Side-chain changes in a minibinder against nucleoside 2-deoxyribosyltransferase

The target was a bacterial nucleoside 2-deoxyribosyltransferase.

Target sequence: MNAYIASPLGFSEAGRHYYHGILIPALRESSLNIVDPWQLTPQHLIQSAASLPTGPERIERWREVNALIARNNAEAIRQCDILIAILDGTDVDSGTAAEVGYAFALDKKIFGYRGDFRLSADNEGSIVNLQVEYFILASGGTIHRSLAELTQALRTL

Starting binder sequence: GRYEELTEEIVEKIAKELAKKLGVKIKYEFYPEFNQASLYVSKEDAEKFRKAGFIVFDEPADTPEEYSKEGMNFSVNINPDNADLALN

In silico complex, binder last:
């Protein structure tokens, strides 16, 4: 069973430390094959744009690399059996939210994780944005408030 | 993963075992500075990798010329996190 991880944690140093040091190892204790989008793109492709001097050539190369990343992320979601969404933050990350919506449209089961104690919903009727929450719940998943609860639920698959 | 650090020998073993397991031809480039490798395969063989749980990049612009001439311009990124999938 393949699981795509939708997460903003790769954007920050603290996020990468938690992601690689705690989250991914815990998810791998399940029988799931983890599909990590932060590891899908070869670093030499990233460097092919990042190494160019500021200017039109660098912008064009980033446009090409971004299109390849986005296409392969969408393909990975299409090929996976489930999606696990990391919902921490003052708001749900826009890329994570888009990937949740795409997975829902593809009839994927979606699990959420929110360890963030701050509320990010429109009102007290939801934990996160009402549309993201709806897609997770309507997919047959739920939003887990601890990593232990998430990993326990994944073991029952 | 099983591996914290990739070596040329580990990458070559991964490529050979995947080629045997999937019945495909593989070329590879190892990037020790990034702890990563790229496997290059044909368009037809790319689907076998997708079915095995790998994500395939279609025609990346940095495909080595010699591999592109053989029609092997679809790539799979190998890193310590997915190396166990390749060997299990």
């Amino acid at each position: 069973m393949n699981a795509y991880i939708a997460s903003p944690l790769g954007f920050s140093e603290a996020g990468r430390h938690y992601y690689h040091g705690i989250l991914i190892p815990a998810l791998r204790e399940s029988s799931l094959n983890i599909v990590d989008p932060w590891q899908l793109t070869p670093q030499h492709l990233i460097q092919s744009a990042a190494s160019l001097p500021t200017g039109p050539e660098r912008i064009e190369r980033w446009r090409e690399v971004n299109a390849l990343i986005a296409r392969n992320n969408a393909e990975a979601i299409r090929q996976c059996d489930i999606l696990i969404a990391i919902l921490d933050g003052t708001d749900v990350d826009s890329g994570t939210a888009a990937e949740v919506g795409y997975a829902f449209a593809l009839d994927k089961k979606i699990f959420g994780y929110r360890g963030d104690f701050r509320l990010s919903a429109d009102n007290e009727g939801s934990i996160v944005n009402l549309q993201v929450e709806y897609f997770i719940l309507a997919s047959g998943g739920t939003i887990h408030r601890s990593l232990a609860e998430l990993t326990q639920a994944l073991r029952t698959l | 993963g099983r591996y914290e650090e990739l070596t040329e020998e580990i990458v070559e073993k991964i490529a050979k075992e995947l080629a045997k397991k999937l019945g495909v031809k593989i070329k590879y480039e190892f990037y020790p500075e990034f702890n990563q490798a790229s496997l290059y395969v044909s368009k037809e063989d790319a689907e076998k990798f997708r079915k095995a749980g790998f994500i395939v990049f279609d025609e990346p612009a940095d495909t080595p010329e010699e591999y592109s001439k053989e029609g092997m311009n679809f790539s799979v990124n190998i890193n310590p996190d997915n190396a166990d999938l390749a060997l299990n």

All structures and binding effects described here were computed, and none was measured.

The first trial changed the binder from D to E at position 62 and D to G at position 81. Neither old residue had assignable contacts, since the starting binder could not be placed reliably. Predicted affinity improved greatly, and the variant became the working design. E62 lay against target L45 and L68 and formed a salt bridge with target R61, while the G81 backbone hydrogen-bonded to target R28. Glutamate's longer reach, glycine's flexibility or both may have helped.

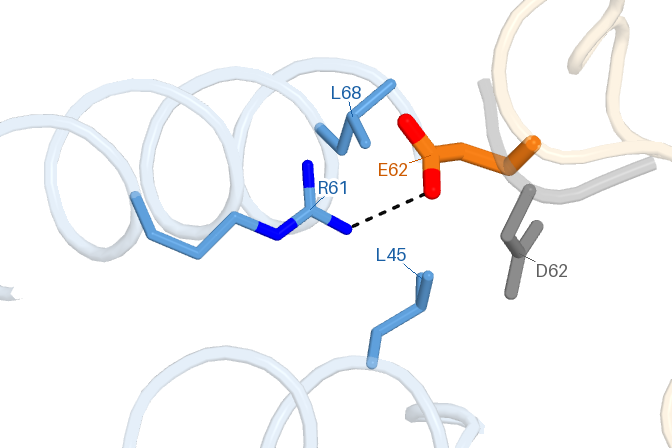
D to E at position 62 near target L45, R61 and L68, with the old binder laid onto the new pose (old side chain gray, new orange, target residues blue). Dashes in these pictures mark polar contacts in a single prediction; the text goes by what most predictions agree on, which may be fewer bonds.

The second trial changed F to Y at position 34, F to L at 57 and D to T at 58. On the target, F34 had touched Q43, H44 and Q47, F57 had touched L40 and N72, and the D58 backbone had bonded to R71. The binder's hold was predicted to tighten, and all three changes were kept. Those contacts persisted, L57 added target E75, and binder E59 gained target L68 and R71. The smaller leucine may have let the loop settle closer.

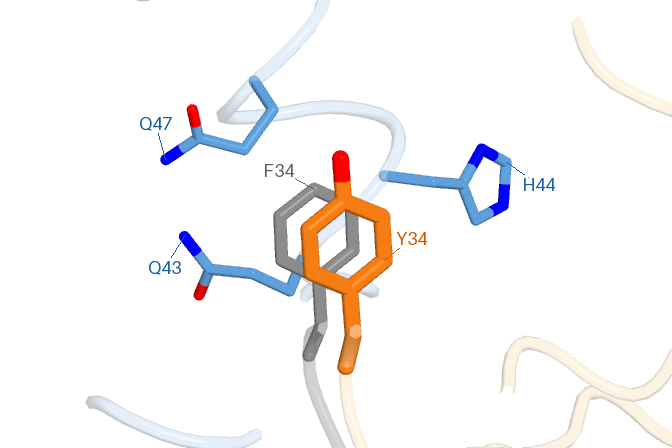
F to Y at position 34, with target Q43, H44 and Q47.

The third trial changed R to E at position 2, E to K at 17 and E to L at 62. Only E62 had steady target contacts, with L45 and R61. The variant was predicted to bind about as well and was not kept. L62 only grazed target L45 and N72, while binder T58 gained hydrogen bonds to target E75. The salt bridge therefore seemed replaceable.

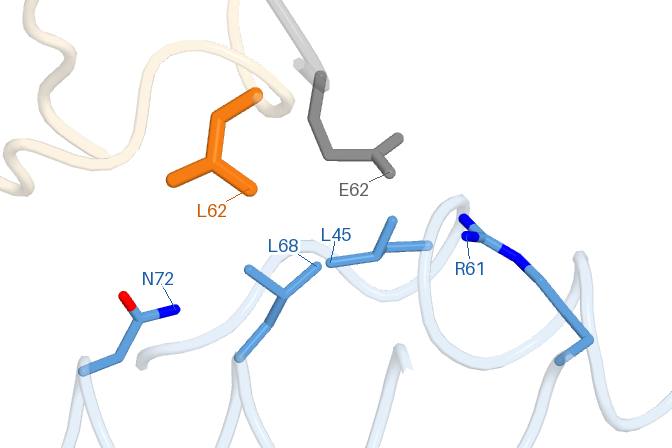
E to L at position 62, with target L45, R61, L68 and N72.

The fourth trial changed V to H at position 56 and E to D at 59. The V56 backbone had bonded to target Q79, and E59 had touched target L68 and paired with target R71. Computed affinity fell sharply. H56 kept the backbone bond, but D59 lost the salt bridge, probably because aspartate is shorter, and several contacts elsewhere disappeared.

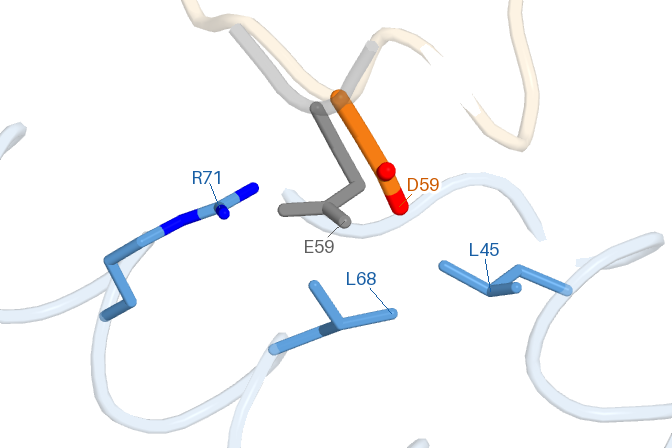
E to D at position 59, with target L45, L68 and R71.

The fifth trial changed F to L at position 54, which had brushed target Q79, and E to S at 62, which had engaged target L45 and R61. Set against the working design, the variant's predicted binding was inferior. L54 made the same light contact, and S62 retained only target L45. Serine may have offered too little surface to offset the lost charge.

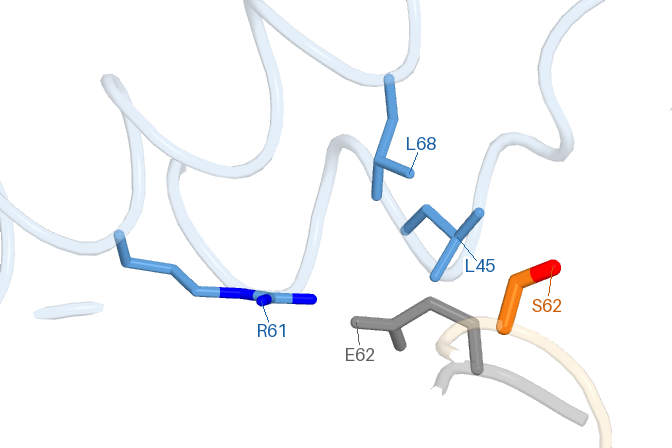
E to S at position 62, with target L45, R61 and L68.

The sixth trial changed G to A at position 53, E to I at 59 and E to F at 62. The G53 backbone had bonded to target N2 and N33, and the glutamates had paired with target R71 and R61. Modelled affinity declined steeply. A53 made no lasting contact, and I59 and F62 merely rested against the arginines. Losing these polar interactions together probably outweighed the new packing.

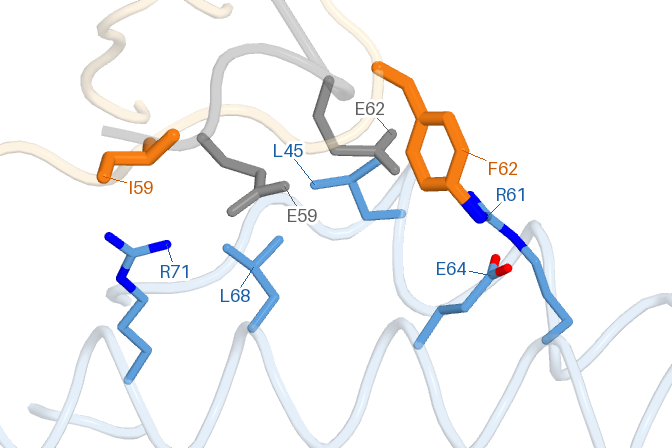
E to F at position 62 and E to I at 59, with target L45, R61, E64, L68 and R71.

The seventh trial changed G to N at position 53, L to M at 57 and N to Q at 79. On the target, G53 had bonded to N2 and N33, L57 had touched L40, N72 and E75, and binder N79 had grazed Q39. The hold was predicted to loosen. The new glutamine bonded to the backbone of target Q39, but N53 lost target N2, and M57 traded target L40 and E75 for P42, suggesting a poorer fit for the loop.

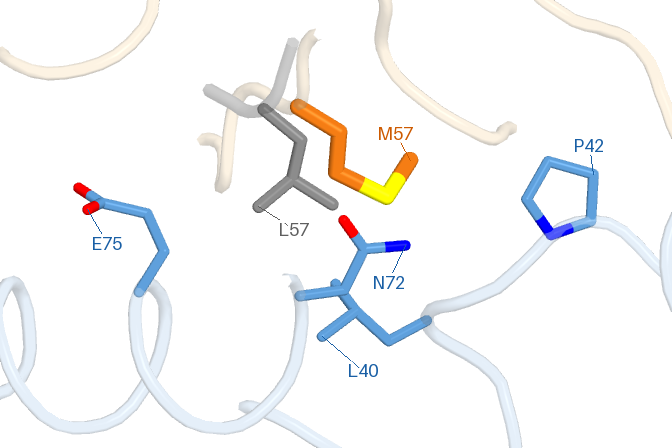
L to M at position 57, with target L40, P42, N72 and E75.

The eighth trial changed Y to W at position 34 and I to G at 55. Y34 had lain along target Q43, H44 and Q47, and I55 among target V35, L40, A76 and Q79. The variant was predicted to bind far worse and could not be placed reliably. Glycine probably removed a hydrophobic anchor, although the bulky tryptophan may have contributed.

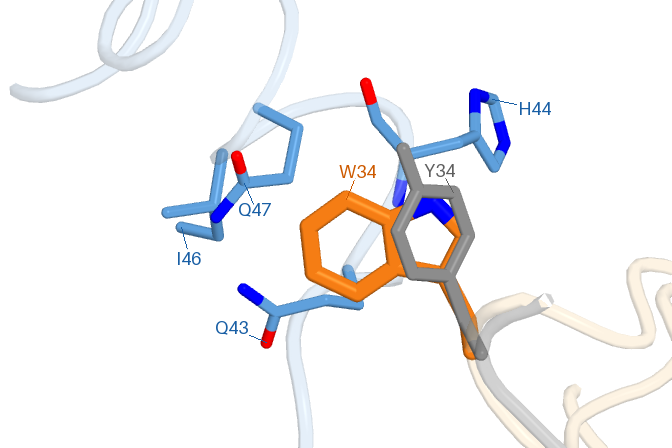
Y to W at position 34, laid onto the earlier design's pose, with target Q43, H44, I46 and Q47.

The ninth trial changed Y to Q at position 31, F to M at 54 and I to W at 55. Y31 had hydrogen-bonded to target H44, F54 had brushed target Q79, and I55 had covered the patch around target V35. Predicted affinity fell heavily, again leaving no dependable pose. Tryptophan may have been too large for that patch, though its effect was not isolated.

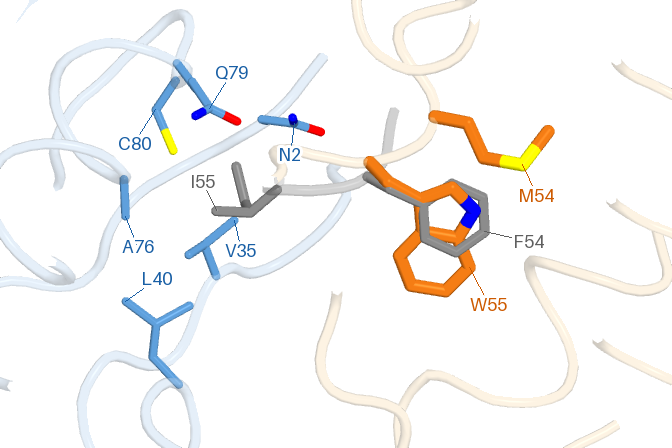
I to W at position 55 and F to M at 54, laid onto the earlier design's pose, with target N2, V35, L40, A76, Q79 and C80.

The tenth trial changed R to Y at position 50, E to W at 62 and G to K at 81. On the target, R50 had touched Q79, E62 had engaged L45 and R61, and G81 had grazed R28. Computed binding was far inferior to that of the working design. No reliable complex emerged, so crowding at position 62 and repulsion between K81 and target R28 remained conjectures.

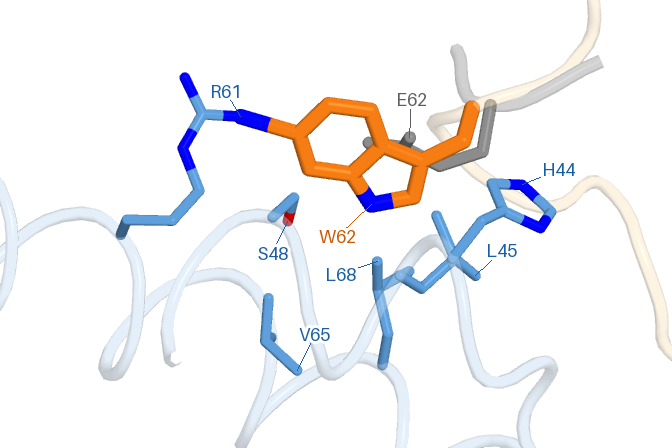
E to W at position 62, with target H44, L45, S48, R61, V65 and L68.

The eleventh trial changed K to R at position 21, E to H at 59 and E to L at 62. K21 had no steady partner, whereas E59 had engaged target L68 and R71, and E62 target L45 and R61. Predicted affinity improved, and this became the working design. Both salt bridges vanished, but H59 lay against target L68 and R71, and L62 against target P42 and L68. Since L62 had brought no evident gain in the third trial, histidine, or the pair packing together, may have been responsible.

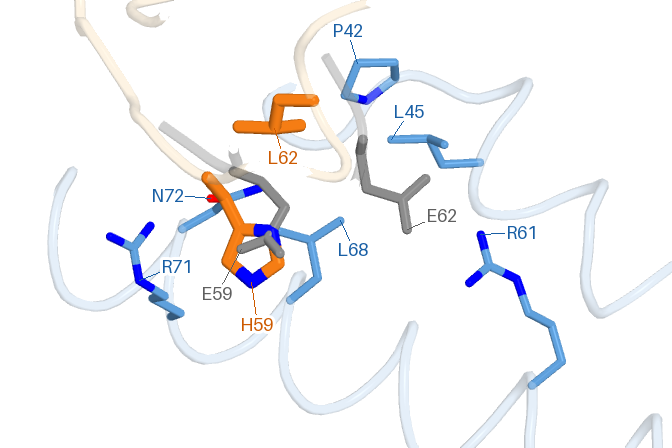
E to L at position 62 and E to H at 59, with target P42, L45, R61, L68, R71 and N72.

The twelfth trial changed K to E at position 13, a helix site without steady target contact, and G to Q at 81, which had grazed target R28. The modelled hold loosened. Q81 settled against target R28 and E13 remained unengaged, so the contacts did not explain the decline.

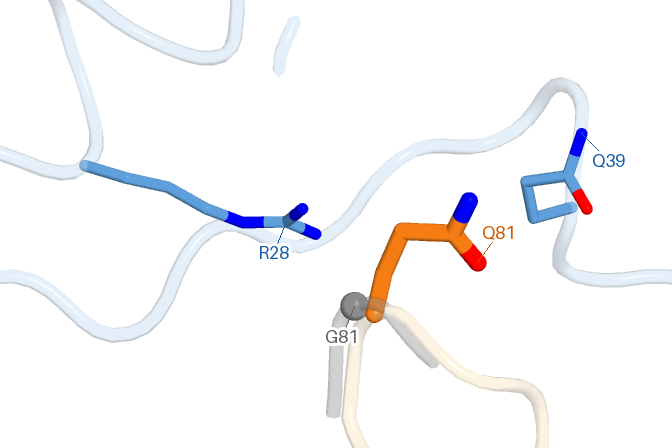
G to Q at position 81, with target R28 and Q39.

The thirteenth trial changed R to E at position 2, K to E at 16 and G to Q at 81. Only G81 had reached the target, lightly, at R28. The variant was predicted to bind about as well and was not adopted. Q81 again met target R28, which suggested that glutamine alone did not account for the preceding decline.

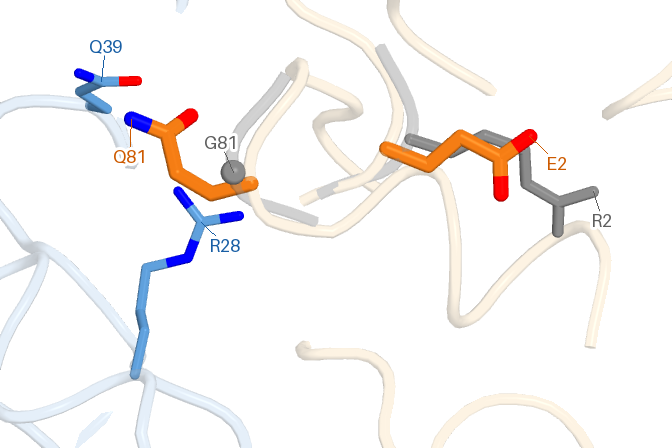
G to Q at position 81 and R to E at 2, with target R28 and Q39.

The fourteenth trial changed Y to F at position 34, F to L at 49 and L to D at 62. Y34 had touched target Q43, H44 and Q47, L62 had touched target P42 and L68, and F49 had no steady partner. Computed affinity fell sharply. F34 kept its contacts, but D62 shifted to target H44 and L45, and binder H59 also left target L68. A short, charged side chain probably suited that nonpolar surface poorly.

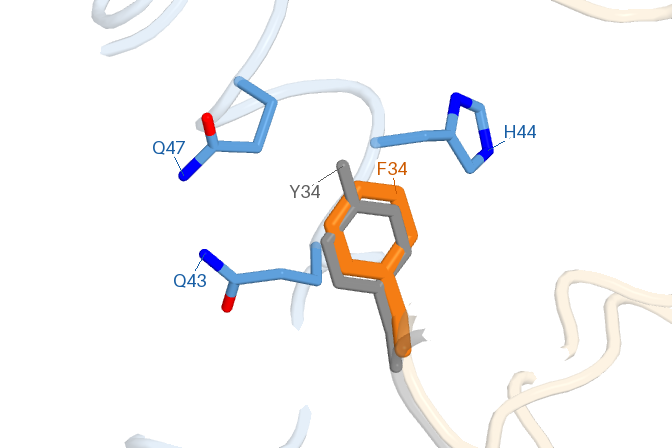
Y to F at position 34, with target Q43, H44 and Q47.

The fifteenth trial changed I to M at position 55, which had touched target V35, L40, A76 and Q79, and L to F at 62, which had touched target P42 and L68. Against the working design, predicted binding was far inferior. M55 kept the same partners, F62 exchanged target P42 for L45, and binder V56 lost its backbone bond to target Q79. Either new shape may have displaced the loop.

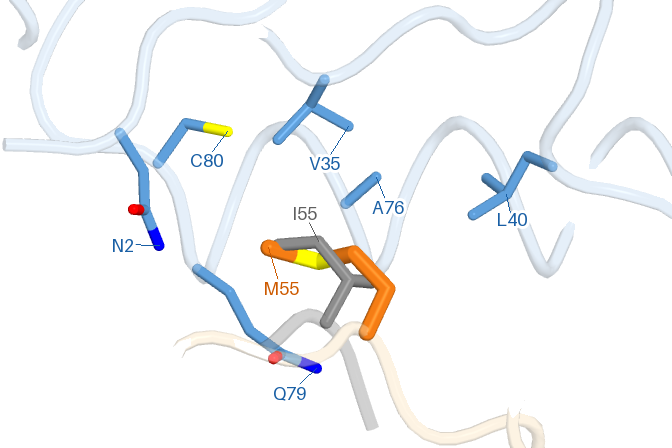
I to M at position 55, with target N2, V35, L40, A76, Q79 and C80.

The sixteenth trial changed S to G at position 38, L to F at 57 and L to Q at 85. S38 and L85 had skimmed target P42 and N33 respectively, and L57 had touched target N72 and E75. Modelled affinity declined greatly. G38 lost contact, Q85 met target N33, and F57 lay on target L40 and N72. Binder I55 left target L40, perhaps crowded by the ring, and glycine may also have weakened its own strand.

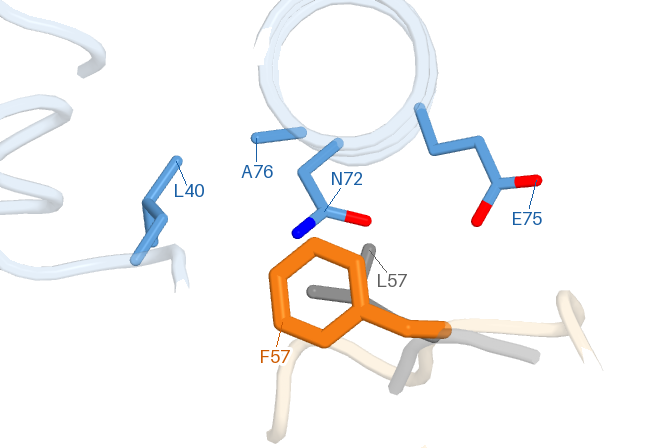
L to F at position 57, with target L40, N72, E75 and A76.

The seventeenth trial changed H to W at position 59, which had rested on target L68 and R71, and A to V at 61, which had brushed target L45 and L68. The hold was predicted to loosen greatly. W59 only grazed target R71 and V61 made no lasting contact, suggesting that the added bulk did not fit.

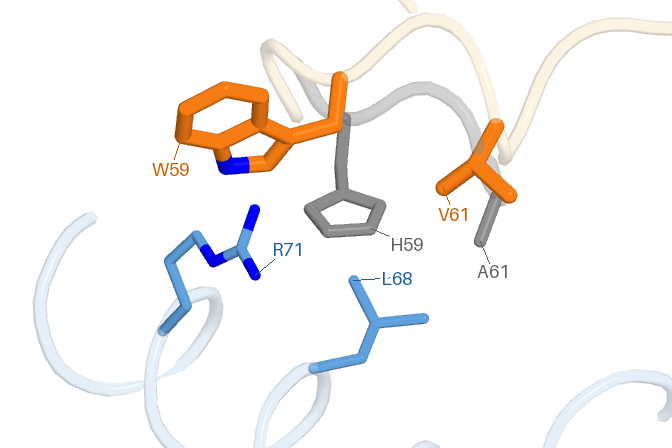
H to W at position 59 and A to V at 61, with target L68 and R71.

The best design overall came from the eleventh trial. It differed from the start in carrying R21, Y34, L57, T58, H59, L62 and G81, and was predicted to bind far better, with a confidently modelled interface.

Final binder sequence: GRYEELTEEIVEKIAKELAKRLGVKIKYEFYPEYNQASLYVSKEDAEKFRKAGFIVLTHPALTPEEYSKEGMNFSVNINPGNADLALN

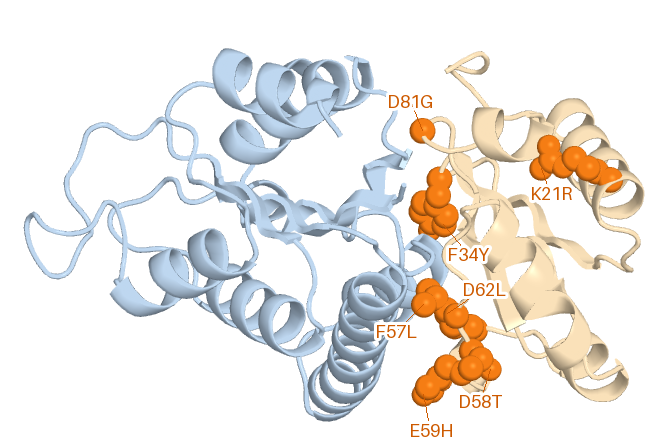
The final complex, with the target pale blue, the binder pale orange and side chains that differ from the start as orange spheres.

The predictions favored an interface carried mainly by the binder loop from position 53 to 62. Isoleucine at 55 covered target V35, L40, A76 and Q79, leucine at 57 met target N72 and E75, and histidine at 59 and leucine at 62 shared target L68, with glutamate a workable alternative at those two sites. The backbones of G53, V56 and T58 bonded to target N2, Q79 and R71 respectively. Outside the loop, aromatic Y31 and Y34 lay against target H44, and the binder's amide residues Q36, N77 and N79 gathered at target Q39.

The predictions disfavored variants that replaced G53 or I55, put large aromatic rings at 57, 59 or 62, or put short polar side chains at 59 or 62. Because every trial combined changes, these preferences remained inferences, but together they pointed to medium-sized side chains that pack closely and preserve the loop's backbone hydrogen bonds.